The target is a bacterial cyclic nucleotide-binding domain-containing protein.

Target sequence: MLLRQRSQKVDLLKKVPMFSNLSNRHLNEVAKYADQLPVKAGRVLAEEGNLGWEFVFILEGKARVEKGGKVINRLASGDFFGEVSLIDRGPRTATVITETDMTLLIVNSKSFDHLLDTVPGLQKKIMISLCQYFRRAETGSAIQ

Starting minibinder: SRERRRREYREKIRGAPDPEMRKAYEKFSDLLDKKYDKYEALKKAGKANSKEAKALKKLIERMERILDFFFKLAAKAQ

Predicted structure:
Amino acid sequence: MLLRQRSQKVDLLKKVPMFSNLSNRHLNEVAKYADQLPVKAGRVLAEEGNLGWEFVFILEGKARVEKGGKVINRLASGDFFGEVSLIDRGPRTATVITETDMTLLIVNSKSFDHLLDTVPGLQKKIMISLCQYFRRAETGSAIQ
Amino acid sequence: SRERRRREYREKIRGAPDPEMRKAYEKFSDLLDKKYDKYEALKKAGKANSKEAKALKKLIERMERILDFFFKLAAKAQ
């Protein structure tokens, strides 16, 4: 692999704990199936009740999470969302709004399934995140 | 049917080879069991048609679909 396009995406991925221990091969797989997207502050990334087909990972920046009009969480570099609706094929569970300019990685549903099958440890990290989500959904707490 | 499903989930979790993954599944299944218990308590109190009971039922169904999804992934890996 003499000419690799692991340039900016791979370097950004290495900064995130979820991906930092992956081999170069696995980092390249993530970079191959994900699109980097810059987004300005004040934008709606997901809206509660709408269908969504993307897993979104935050490389840089901050966002808030709202449910029923209340802020229930804040997201930053290393956090992700959209996995619940992709896994159960249901509507978005919360509204996510950018609070700063952000750099995102976007993974569509087919690429998400592929990454879950091929990237070691990703299924476990997603399951842990799901436990945190469903614990918070019961209480309505804004705890991260 | 619900007790059978609960037993099936626990059997599959026990068979998972990764201890950290087993622990995560167990926590998720514990949360699901608590929601079942709360839903049953609402039904016994005559509140099965309440807003709270309906929301809880939807949440339970989502959690069940999520477990089914992960168990299907584990089965494919074999």

All structures and binding effects here are computed, and would need experiments to confirm them.

What happens to affinity when R62Y and K76N are introduced into the binder? Predicted affinity falls sharply. R62, on the binder's third helix, had a salt bridge with target D88 and a hydrogen bond to the backbone of target P91, while K76 had no steady contact. The edited binder cannot be placed reliably. Losing arginine's polar bonds is a plausible cause, though the edits aren't tested separately.

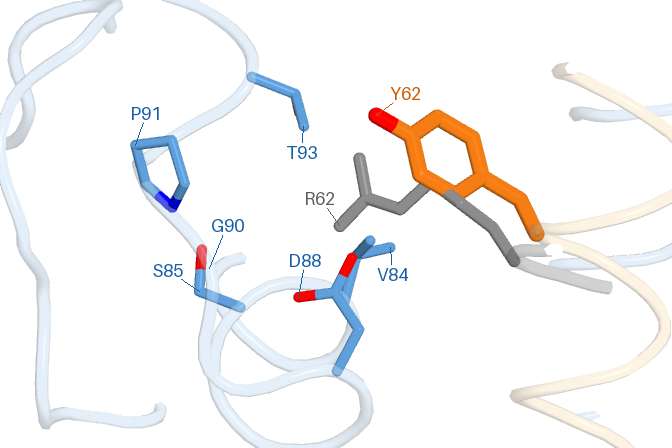
R62Y near target D88, G90 and P91, with the old side chain gray, the new one orange and target residues blue. Dashes in these pictures mark polar contacts in a single prediction; the text goes by what most predictions agree on, which may be fewer bonds.

Would you expect L31I to destabilise the complex? No, it is likely stabilised, and the edit is kept. On the binder's second helix, leucine touched target C131, and isoleucine also reaches F134 and R135. Branching closer to the backbone seems to suit this patch. Binder K35 also trades its salt bridge with target E138 for a hydrogen bond to F134's backbone.

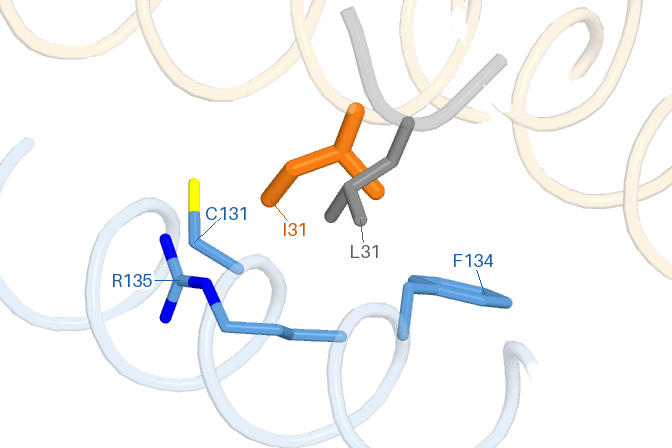
L31I beside target C131, F134 and R135.

Do A24L and F69W make a better or a worse binder? A better one, by prediction, and both carry forward. Leucine extends alanine's contact with target M127 to K124 and I128. Tryptophan keeps phenylalanine's contacts with target I87, F112 and L116, but leaves D113. Covering more greasy surface probably helps, though neither edit can claim the gain alone.

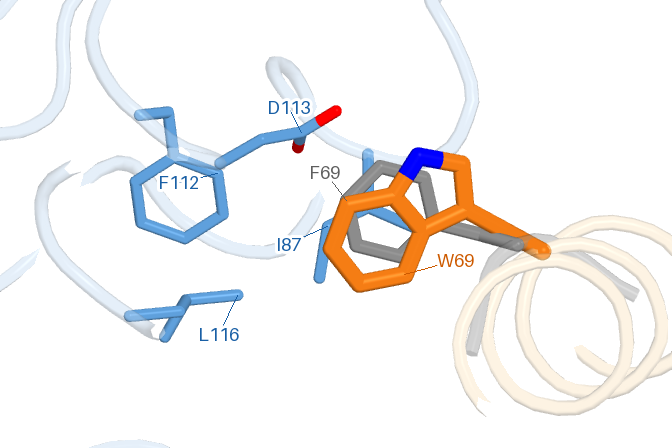
F69W beside target I87, F112, D113 and L116.

How does affinity respond to R65K? It is predicted to hold steady, so the best design so far stays. Lysine still rests against target D88 but loses arginine's salt bridge. That bridge looks dispensable, perhaps because binder R62 also pairs with D88.

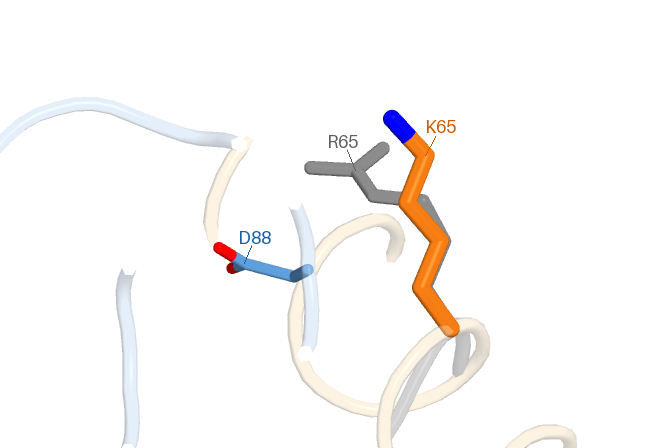
R65K beside target D88.

Would M21S with M63L destabilise the complex? Yes, it is likely much less stable. Binder M21 lay across target Q123, K124 and M127, whereas little serine only grazes K124. Leucine at 63 keeps methionine's contact with target F134, which makes position 21 the more obvious suspect.

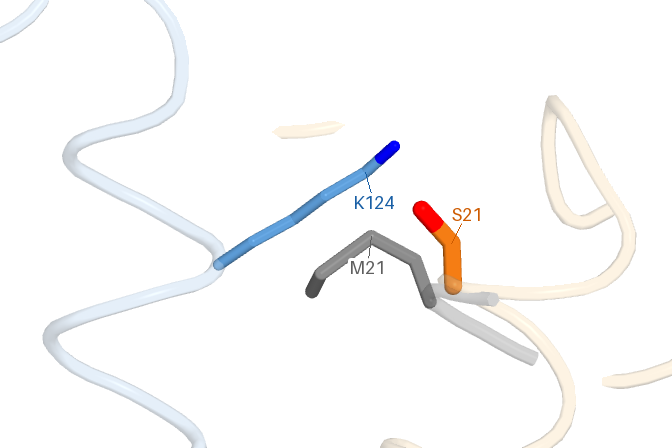
M21S near target K124, with the old binder laid onto the new pose.

Is the binder better or worse with F28L? Much worse, the prediction says. Leucine touches the same target residues as phenylalanine: M127, L130, C131 and F134. The contacts alone don't explain the drop, but a broad aromatic ring may fill this hydrophobic space more completely.

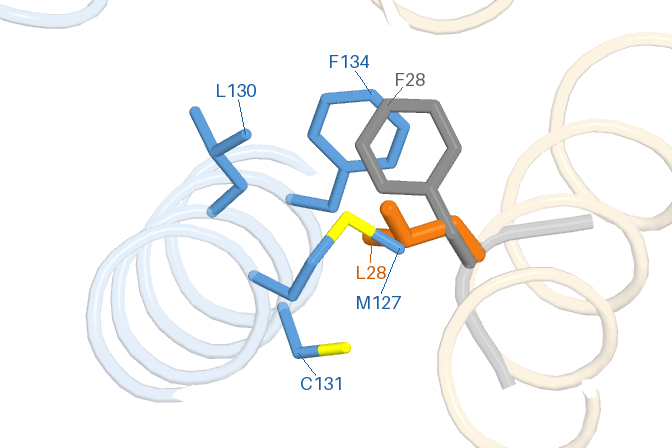
F28L among target M127, L130, C131 and F134.

What do L24A, L59S and R65I do to affinity? Predicted affinity drops steeply. Alanine at 24 gives up target K124 and I128. Serine at 59 scarcely reaches target F134, where leucine covered it and A137. Isoleucine at 65 touches target D88 without a salt bridge. Since round four lost that bridge harmlessly, the shrunken leucines look like the likelier cause.

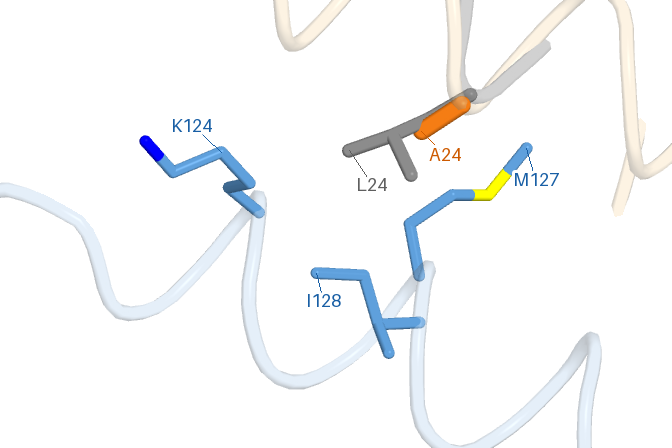
L24A beside target K124, M127 and I128.

Should we expect M21K and K27E to destabilise the complex? No, stability likely stays about the same, and the pair is not kept. Lysine at 21 preserves methionine's contacts and adds a hydrogen bond to target Q123. Glutamate at 27 replaces a like-charge encounter with target R135 with a salt bridge. Both look helpful, but binder Y25 and F28 lose touch with target M127, which may offset them.

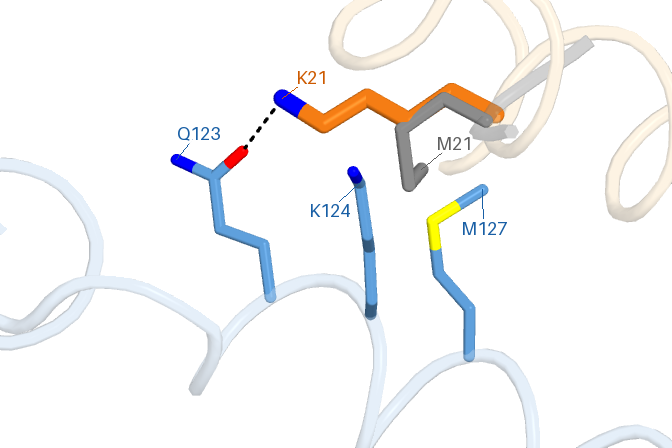
M21K beside target Q123, K124 and M127.

Do R62W and F70M leave us with a better or a worse binder? A far worse one is predicted. Tryptophan abandons arginine's bonds to target D88 and P91 and lies against another patch, including F80, E83 and Y133. Methionine at 70 keeps target M127 and L130 but loses Q123. The new tryptophan contacts apparently can't replace what the pair gives up.

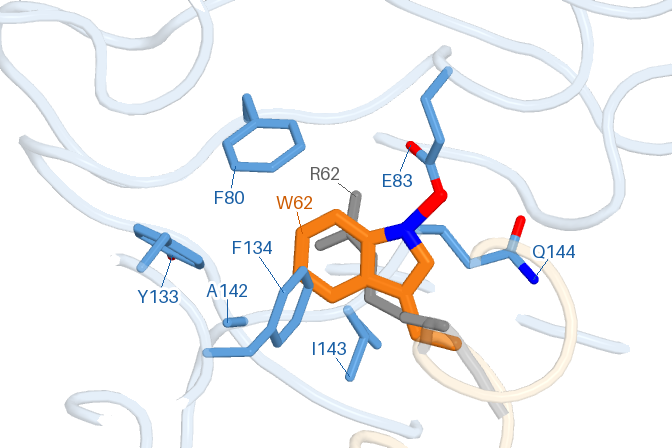
R62W near target F80, E83, Y133 and F134, with the old binder laid onto the new pose.

Where does affinity go with E20R, R65E and F70Q? Far down, by prediction. The charge reversals turn salt bridges into likely repulsions, with binder R20 near target K124 and binder E65 near target D88. Glutamine at 70 hydrogen-bonds to target Q123 but loses L130, and brings a polar group to a greasy surface. Any of these could contribute.

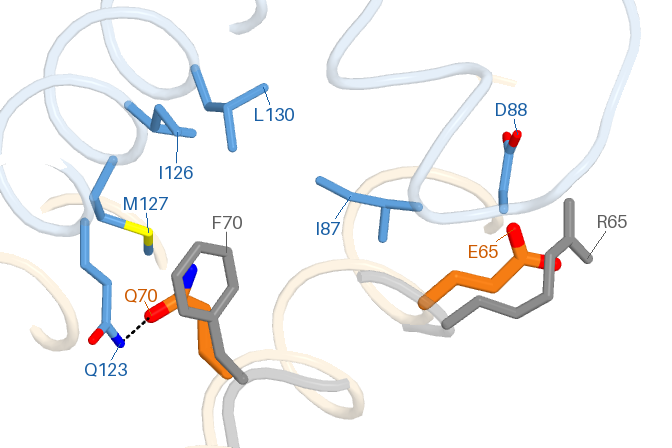
F70Q and R65E near target I87, D88, Q123, M127 and L130.

Would you expect E20Y, K27L and M63L to destabilise the complex? Yes, likely severely. Before, binder E20 paired with target K124, K27 sat by target C131 and R135, and M63 touched target F134. Now no trustworthy binding arrangement emerges, so there are no new contacts to explain the result.

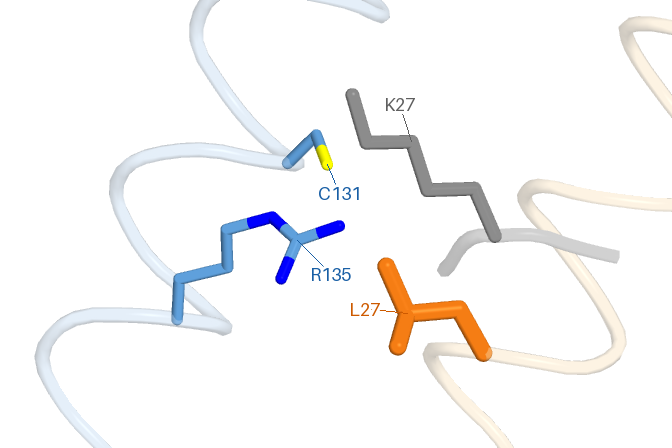
K27L near target C131 and R135.

Better binder or worse, with K27R, K34A and R62H? Far worse, as modelled. Arginine at 27 keeps a positive charge beside target R135, and alanine at 34 removes only a faint touch on target E138. Histidine at 62 hydrogen-bonds to target D88, but lacks both the salt bridge and the bond to P91, probably the largest loss.

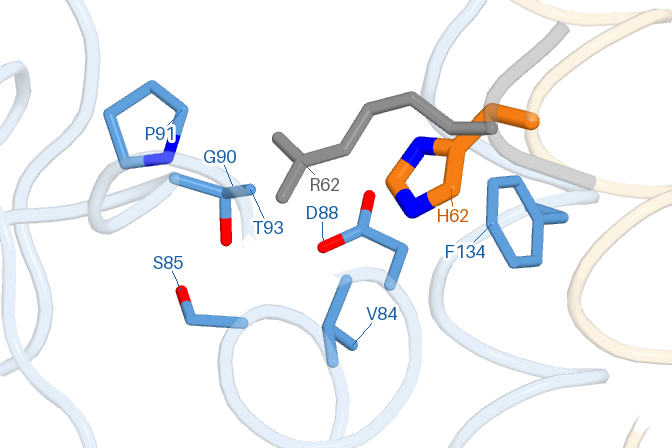
R62H near target D88, G90, P91 and F134.

What happens to affinity with K27E, R65K and F70I? Predicted affinity rises, and all three are kept. Glutamate at 27 forms a salt bridge with target R135, and lysine at 65 again touches target D88 without one. Isoleucine at 70 keeps target M127 but leaves Q123 and L130. Elsewhere, binder W69 trades target F112 for I126, and binder K76 pairs with target D117. K27E and R65K each appeared in neutral rounds, so the gain may come from F70I or from the combination.

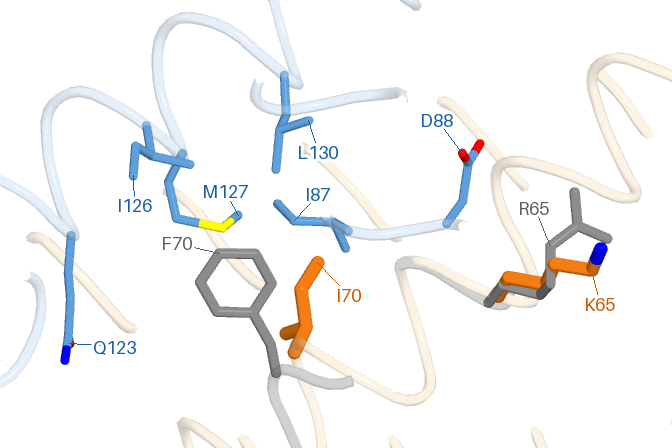
F70I and R65K near target I87, D88, Q123, I126, M127 and L130.

Are E27I, L59N and R62K likely to destabilise the complex? Yes, a large loss of stability is predicted. Isoleucine at 27 gives up the salt bridge with target R135, and asparagine at 59 keeps target F134 but loses A137. Lysine at 62 still pairs with target D88, yet misses the P91 backbone. Charge alone may not be enough there, though the other edits cloud the comparison.

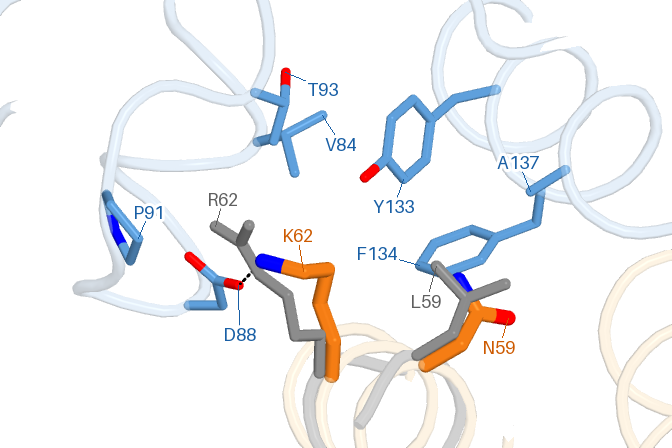
R62K and L59N near target D88, P91, F134 and A137.

Do E20F, K35W and I70T make the binder better or worse? The prediction is much worse. Phenylalanine at 20 touches target K124 and I128 but cannot form glutamate's salt bridge. Tryptophan at 35 spreads over target F134, A137 and E138, losing lysine's backbone hydrogen bond. Threonine at 70 still meets target M127, with a more polar side chain. Added bulk seems a poor exchange for specific bonds.

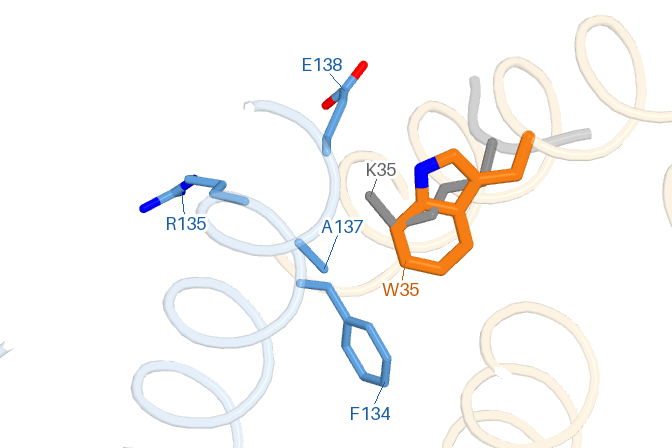
K35W beside target F134, R135, A137 and E138.

What does M21L do to affinity? Predicted affinity falls a long way. Methionine lay against target Q123 and K124, while leucine only brushes K124, and binder L24, Y25 and E27 each lose a contact too. With lysine tolerated in round eight and serine faring badly in round five, this position seems to need a long, unbranched side chain.

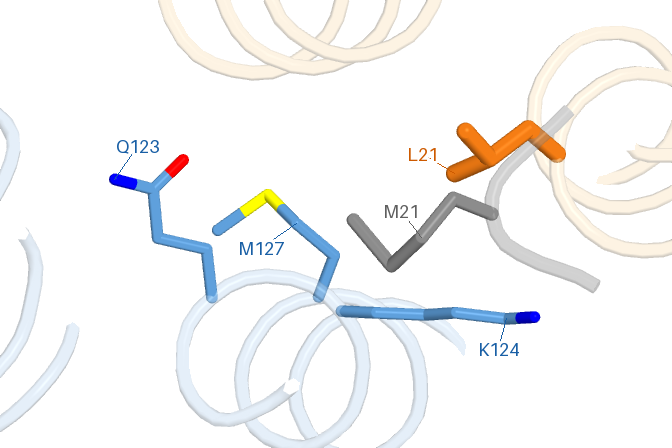
M21L near target Q123, K124 and M127.

The best design overall comes from round thirteen. It carries A24L, K27E, L31I, R65K, F69W and F70I, and is predicted to bind far better than the start.

Final sequence: SRERRRREYREKIRGAPDPEMRKLYEEFSDILDKKYDKYEALKKAGKANSKEAKALKKLIERMEKILDWIFKLAAKAQ

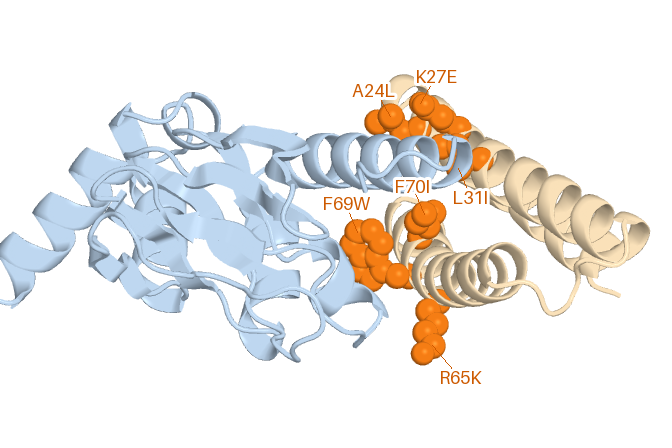
The final complex, with the target pale blue, the binder pale orange and the side chains that differ from the start as orange spheres.

For this target, the predictions favor a well-filled hydrophobic centre. Binder L24, F28, I31, L59, M63, I66 and I70 cover the target helix running through M127, L130, C131 and F134, while binder W69 meets target I87, L116 and I126. The clearest preferences, each from a lone edit, are phenylalanine over leucine at 28, isoleucine over leucine at 31 and methionine over leucine at 21.

Around that centre, they favor matched polar partners: binder E20 with target K124, binder E27 with target R135, binder K35 with the backbone of target F134, and binder R62 with both target D88 and the P91 backbone. Position 65 accepts arginine or lysine.

The predictions argue against replacing R62, shrinking the leucines at 24 and 59, putting polar side chains at 70, or reversing the charges at 20 and 65. These warnings are less certain, because each of those edits was tried only alongside others.